# Substitutions in a minibinder directed at TraD

The binder covers a surface of the bacterial conjugal transfer protein TraD formed by two helices, the loop between them and a C-terminal strand. The helices present mostly hydrophobic side chains, while the loop and strand offer charged residues and backbone hydrogen-bonding groups.

Target sequence: MSQKKVQKEEEKPSAGPLRKHRSRAEKIDDLKKQISELRKAEREERQRARDEKLIILAKAVYEKVGKPKDIDALIEFVKSEDFKIEYK

Starting minibinder, 91 residues: SKEMEKLAIKLIIIFSPFMFLEEYKDNGLEGKAYSGEFTFETDNFTLTMYFEIDKKGNLKVRAYKNGKLDAELFYRKKNGRATMTLIVYQQ

The two are predicted to dock like this:
Amino acid sequence: MSQKKVQKEEEKPSAGPLRKHRSRAEKIDDLKKQISELRKAEREERQRARDEKLIILAKAVYEKVGKPKDIDALIEFVKSEDFKIEYK
Amino acid sequence: SKEMEKLAIKLIIIFSPFMFLEEYKDNGLEGKAYSGEFTFETDNFTLTMYFEIDKKGNLKVRAYKNGKLDAELFYRKKNGRATMTLIVYQQ
Repeated sequence: MSQKKVQKEEEKPSAGPLRKHRSRAEKIDDLKKQISELRKAEREERQRARDEKLIILAKAVYEKVGKPKDIDALIEFVKSEDFKIEYK
Repeated sequence: SKEMEKLAIKLIIIFSPFMFLEEYKDNGLEGKAYSGEFTFETDNFTLTMYFEIDKKGNLKVRAYKNGKLDAELFYRKKNGRATMTLIVYQQ
């Protein structure tokens, strides 16, 4: 029995089992979709960065005002109709 | 930025009733009128809050930014339900 050599190259990820030949219109549409996904990812990253800054700000304020004990009550209160902000 | 500074000031004032009422309760003052002040200083502004708690536990806060009245907060408790109103004045 001779030794069988199996060499299998890993397939790179692709857009799927589609044909390799694509029309110019299909290539343009794929590029537009890729741009849209990248823009979406950038927007989501900016939002996460903003949320992180809001958490840092809230923690800093929380410590400076003396670490009030009932944070859950404050959160529920601010979300409720019993809390109002009026601008003069 | 100025927008973040305004947000920080609102957060400080919104937190303040829970700070002042916690102090009030911790000092055994429930049922008595109590008042005081708290100053928050940064490199960019000074915020001084004058608070008044009445015998029923209702709270009024007057917040001065750099010596000028910036906001007032009213915390009231009636029939077991609490309400809070923050009035923000022009900058």

Every structure described here, and every gain, loss or tie in binding, is computed rather than measured. Each mutant is made from the running best and compared with it. Substitutions are always in the binder, and TraD residues are marked as the target's.

## Mutant 1: F15→I

F15 lies in binder helix 1. Its contacts are unknown because the starting design cannot be placed reliably on the target. The prediction for F15→I is that binding goes up, and this mutant becomes the running best. I15 rests against target V65, P68 and L74, a hydrophobic patch that may accommodate an aliphatic side chain more easily than a rigid ring.

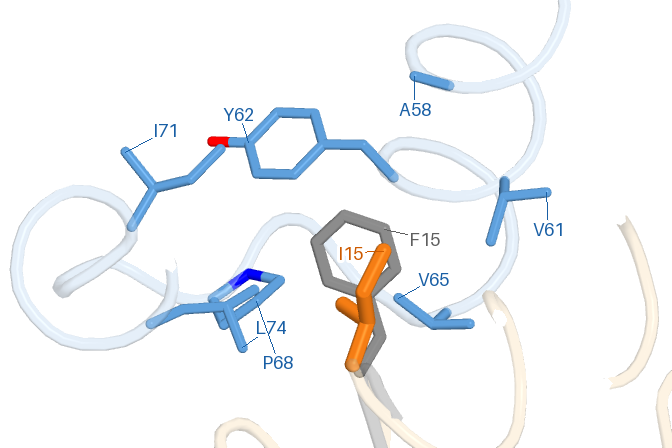
F15→I near target V65, P68 and L74, with the old side chain in gray, the new one in orange and target residues in blue. Here and below, any dashes link polar atoms that lie close in one sampled model; the text follows the consensus of the predictions, so the two can differ.

## Mutant 2: F18→Y/A82→Y/T83→R

F18 in helix 1 touches target L74 and F77. In strand 5, A82 meets target F77 and T83 meets target D82. There is reason to expect weaker binding, and the substitutions are dropped. The binder no longer has a dependable placement. Added bulk near target F77 may be responsible, but no single substitution can be blamed.

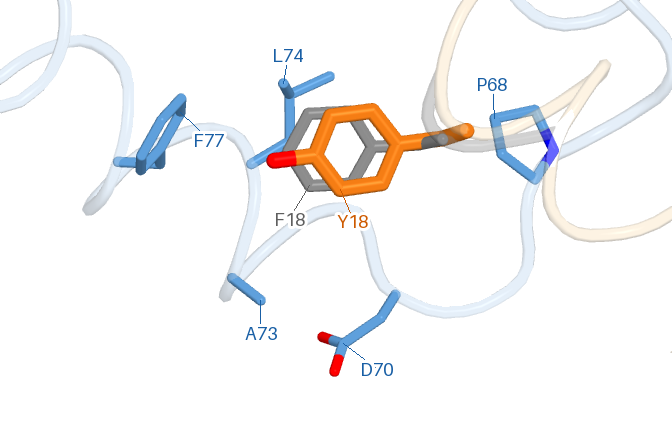
F18→Y near target A73, L74 and F77.

## Mutant 3: P17→A/F40→V

P17 in helix 1 makes no lasting contact, while F40 in strand 1 lies against target K64 and V65. The pair makes predicted binding much stronger and is carried forward.

A17 also stays off the target, and V40 retains only target K64. Contacts shift along the helix: M4 gains target L57, I12 gains target V65, I15 exchanges target V65 and L74 for Y62, and K10 stops packing against target Y87. Removing proline may regularize the helix, and the smaller valine may let it settle differently, but these effects are not separated.

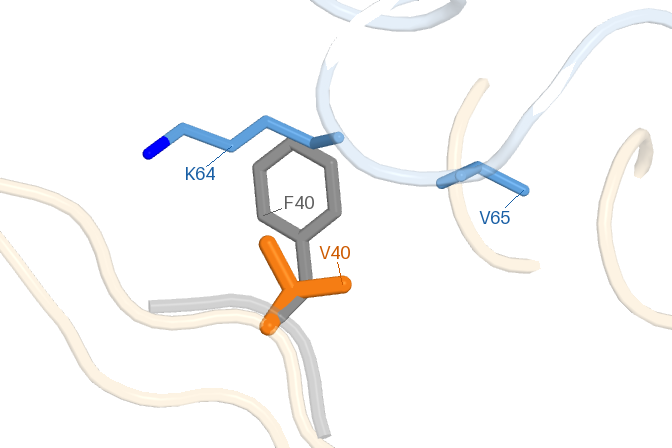
F40→V beside target K64 and V65.

## Mutant 4: Q90→E

Q90 in strand 5 shares a backbone hydrogen bond with target K88. Against the running best, Q90→E is computed to be equivalent and is not adopted here. E90 only grazes target K88, suggesting that this terminal pairing contributes little in this design.

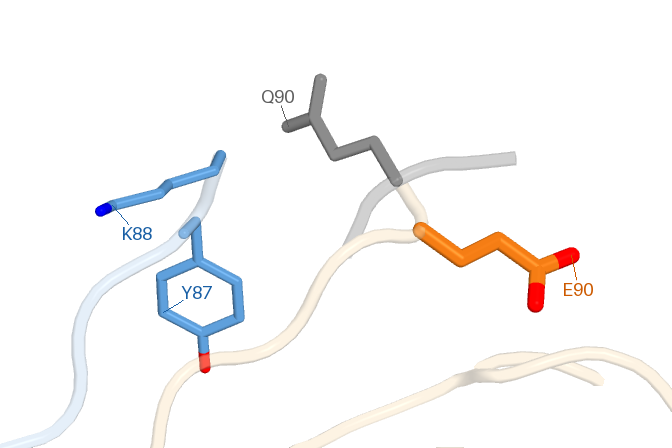
Q90→E beside target Y87 and K88.

## Mutant 5: K10→E

K10 in helix 1 hydrogen-bonds to target Y87. K10→E likely leaves modelled binding neither tighter nor looser, so lysine stays. E10 keeps a hydrogen bond and also leans on the tyrosine. A tyrosine hydroxyl can both donate and accept, which may explain why either charge is tolerated.

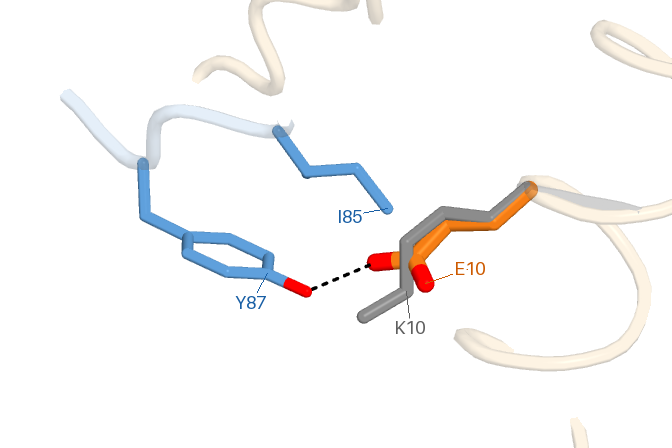
K10→E near target I85 and Y87.

## Mutant 6: I15→M/F38→K/Q90→E

I15 touches target Y62 and P68, F38 in strand 1 touches target V65, and Q90 pairs with the backbone of target K88. This mutant is expected to bind more avidly than the running best, and all three substitutions are carried forward.

M15 spans target V61, Y62, V65 and P68, although F18 loses target P68. K38 hydrogen-bonds to the backbone of target V65, and E90 keeps its pairing while touching target Y87. Because Q90→E alone appears neutral, the gain probably comes from flexible methionine filling the patch, lysine engaging the end of the target helix, or both.

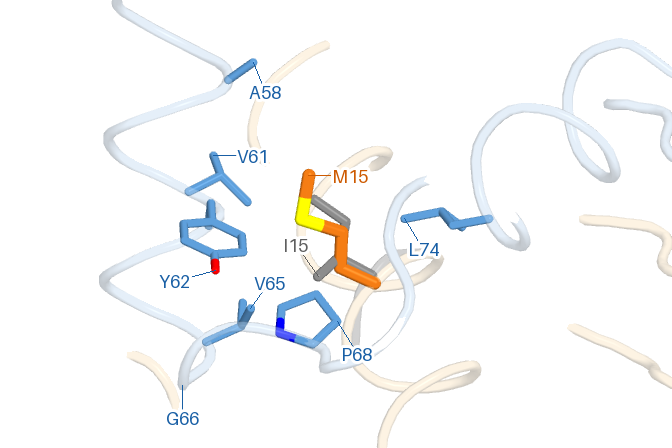
I15→M among target V61, Y62, V65 and P68.

## Mutant 7: L7→W/I87→E

L7 in helix 1 rests on target L57, and I87 in strand 5 on target K88. Predicted binding goes down, and neither substitution is kept. W7 only brushes target L57. E87 still meets target K88 but sits close to target E86, and E90 loses its hold on target Y87 and K88. Charge repulsion and a poorly fitting indole are both plausible causes.

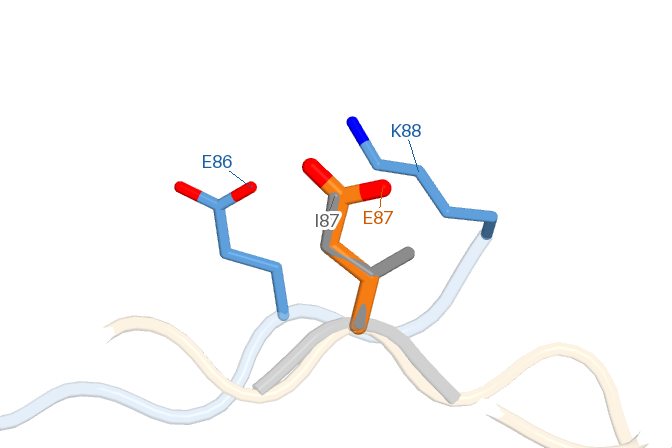
I87→E near target E86 and K88.

## Mutant 8: L7→G/M15→Q

L7 contacts target L57, while M15 covers target V61, Y62, V65 and P68. There is reason to expect much weaker binding, so the running best stands. G7 has no persistent contact, and Q15 touches target V65, P68 and L74 but leaves V61 and Y62. Glycine removes packing and may loosen the helix, while glutamine probably pays a price for placing its amide among nonpolar groups.

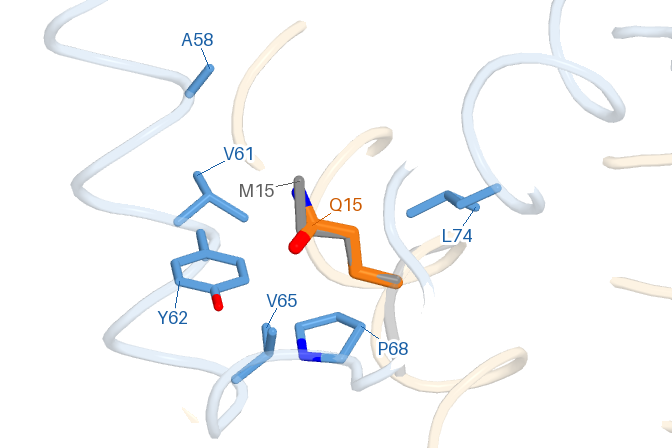
M15→Q among target V61, Y62, V65, P68 and L74.

## Mutant 9: M4→Y/M15→I/M19→Q

Along helix 1, M4 touches target K53 and L57, M15 occupies the hydrophobic patch, and M19 lies along target V65 through P68. The combination makes computed binding weaker and is discarded. Y4 loses target L57, I15 loses target V61 and P68, and E90 loses target Y87. Q19 hydrogen-bonds to the target backbone at V65, G66 and K67, which apparently does not offset the reduced packing.

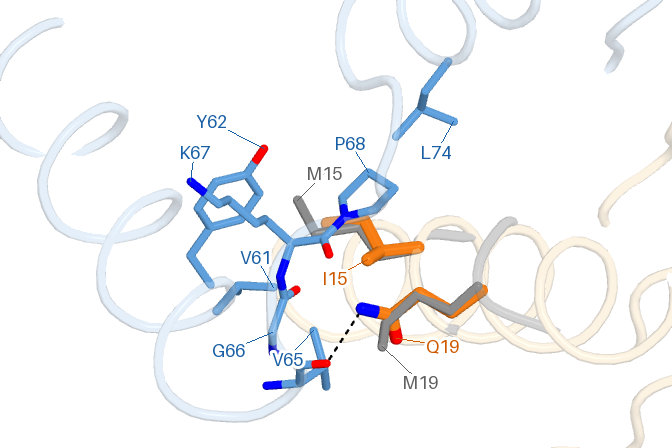
M15→I/M19→Q near target Y62, V65, G66, K67 and P68.

## Mutant 10: T83→E/M84→F/E90→N

In strand 5, T83 grazes target F77 and D82. M84 contacts target F77 and F83 and pairs with the target backbone at D82 and K84, while E90 engages target Y87 and K88. The mutant is predicted to be worse than the running best and is set aside.

F84 preserves the methionine's contacts, and I14, M15 and F18 gain packing, but N90 disengages and E83 lies near the acidic target D82. A frayed strand end or charge repulsion could outweigh the gains.

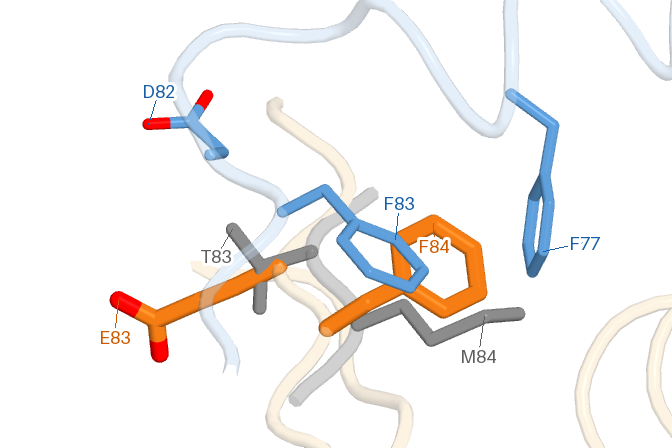
T83→E/M84→F near target F77, D82 and F83.

## Mutant 11: L86→Y

L86, midway along strand 5, touches target I85 and shares backbone hydrogen bonds with target K84 and E86. L86→Y is predicted to give a far looser binder, so leucine stays. Y86 keeps these contacts and adds target F83. However, K10 trades its hydrogen bond to target Y87 for contact with target I85, and E90 releases target Y87 and K88. The larger ring seems to fit only by disturbing its surroundings.

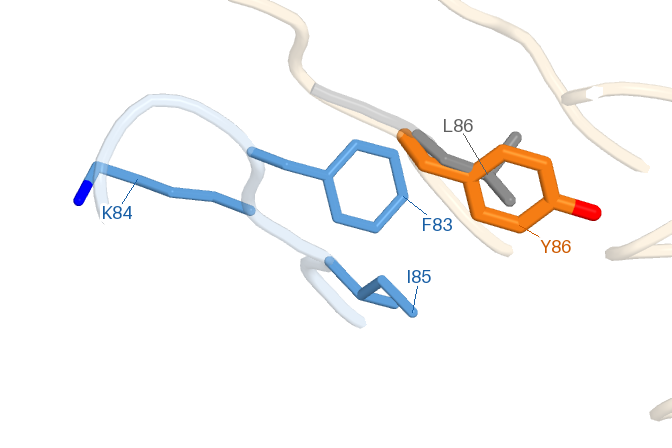
L86→Y beside target F83, K84 and I85.

## Mutant 12: K10→E

K10 still hydrogen-bonds to target Y87 in the running best, which now carries M15, K38 and E90. With K10→E, the binder is expected to bind about as avidly, and the substitution is not kept. E10 again bonds to and rests against target Y87, and E90 adds packing with target K88. The sign of the charge again seems unimportant.

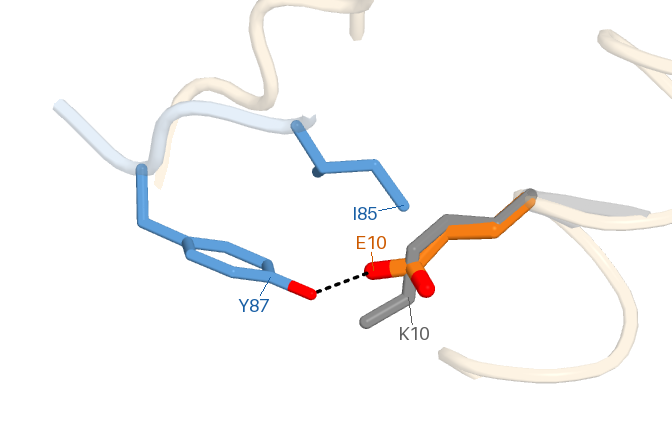
K10→E beside target I85 and Y87.

## Mutant 13: M84→L

M84 lies against target F77 and F83, with its backbone paired to target D82 and K84. The prediction for M84→L is that binding goes down, and methionine is retained. L84 has the same partners, and K10 gains packing against target Y87, so the contacts do not explain the decline.

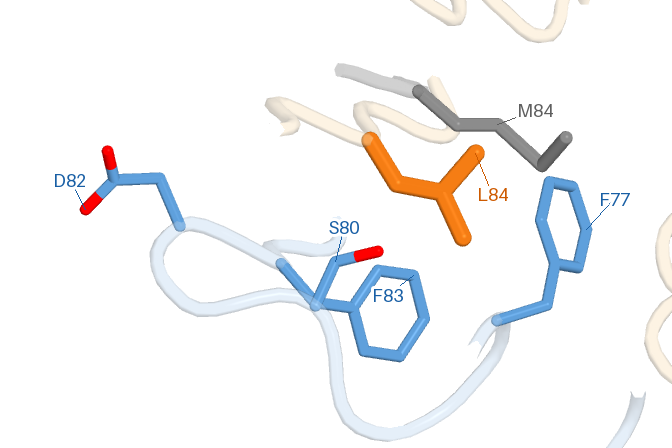
M84→L near target F77, D82 and F83.

## Mutant 14: E22→S/T85→E

E22 in helix 1 leans on target K69 and hydrogen-bonds to the target backbone at K69 and D70. T85 in strand 5 touches target K84 and E86. Weaker binding is expected, and the pair is dropped.

S22 falls out of contact, and E85 brings a like charge close to target E86. D26 loses its salt bridge to target K69, while M15 and M19 lose target Y62 and K67, respectively. Both loop release and repulsion may contribute.

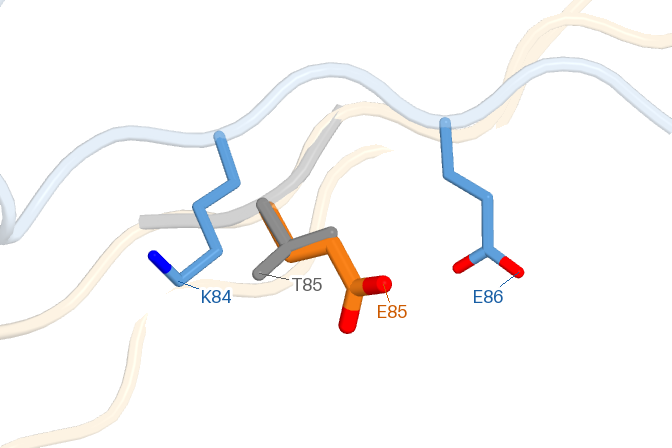
T85→E near target K84 and E86.

## Mutant 15: A8→I/A82→R

A8 in helix 1 lightly touches target L57 and V61, and A82 sits against target F77. The pair makes modelled binding weaker and is not kept. I8 meets target L57 and R82 retains target F77, but M4, M15 and M19 lose target L57, P68 and K67, respectively. Extra bulk at either site may displace the helix.

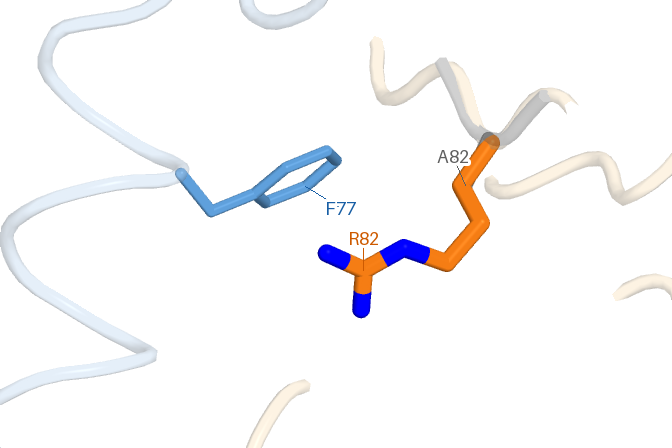
A82→R beside target F77.

## Mutant 16: M19→I/T83→H/M84→D

M19 follows target V65 through P68, T83 skims target F77 and D82, and M84 rests against target F77 and F83. The mutant is computed to be roughly equivalent to the running best, which stays in place.

I19 loses target K67, and H83 has no stable contact. D84 still touches both rings but loses the backbone bond to target D82, while I14 shifts from target F83 to F77 and V78. Tolerance of aspartate here is surprising and may reflect compensation from this repacking or the accompanying substitutions.

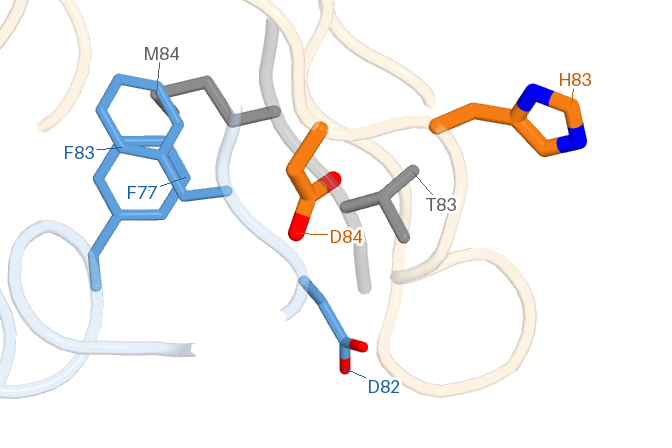
T83→H/M84→D near target F77, D82 and F83.

## Mutant 17: S16→L/F18→H/K38→R

S16 in helix 1 just reaches target V65, F18 covers target A73 and L74, and K38 bonds to the backbone of target V65. The prediction is a much looser binder, and none of the substitutions is kept.

L16 presses against target V65, while R38 disengages. H18 keeps target L74 and bonds to the backbone of target K69, whereas E22 loses that residue and M19 loses target K67. Reduced hydrophobic cover and disrupted contacts around the loop probably share the blame.

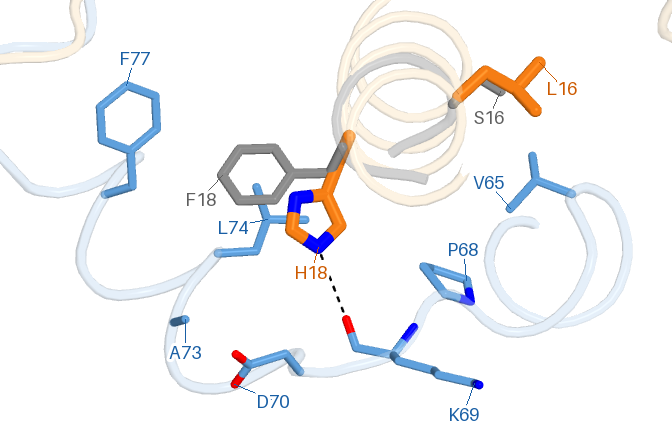
S16→L/F18→H near target V65, K69, A73 and L74.

## Mutant 18: K6→R

K6 in helix 1 has no consistent target contact. With K6→R, the binder is expected to bind about as avidly as the running best, which is retained. R6 also stays clear, as seems reasonable for a conservative change outside the interface.

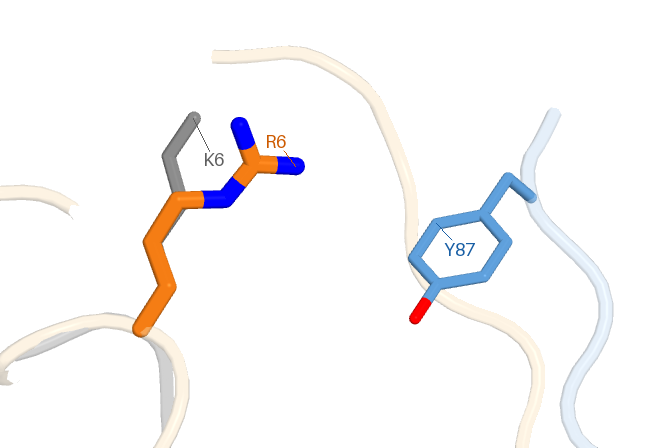
K6→R shown with target Y87.

## The overall best design

Mutant 6 is the overall best. It differs from the start by F15→M/P17→A/F38→K/F40→V/Q90→E, has a confidently modelled interface and is predicted to bind far better.

Final sequence: SKEMEKLAIKLIIIMSAFMFLEEYKDNGLEGKAYSGEKTVETDNFTLTMYFEIDKKGNLKVRAYKNGKLDAELFYRKKNGRATMTLIVYEQ

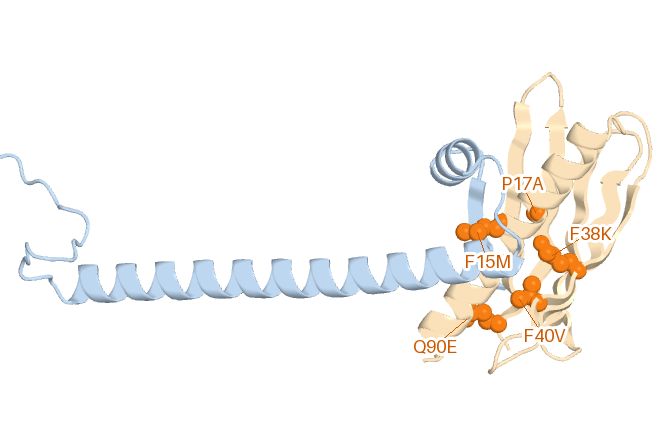
The final complex, with the target in pale blue, the binder in pale orange and side chains that differ from the start as orange spheres.

## What the predictions favor

The predictions favor a hydrophobic helical face, here binder M4, L7, L11, I12, I14, M15, F18 and M19, laid mainly over the target's helices and loop. Position 15 suits an aliphatic side chain: isoleucine improves on phenylalanine, and methionine appears in the best combination. Alanine at 17 and valine at 40 are favored as a pair. Polar anchors border this face, with binder E22 and K38 bonding to target backbone and D26 pairing with target K69, although none is tested alone.

Binder strand 5 pairs with the target strand through the backbones of positions 84, 86, 88 and 90. Leucine is strongly preferred to tyrosine at 86, and methionine is preferred to leucine at 84, though hydrophobicity alone does not explain that site. Positions 6, 10 and 90 tolerate the single substitutions tried.

On the less direct evidence of combined substitutions, the predictions disfavor acidic residues at binder 85 and 87 near target E86, bulk at 8 and 82, glycine or tryptophan at 7, and more polar side chains at 15 and 18.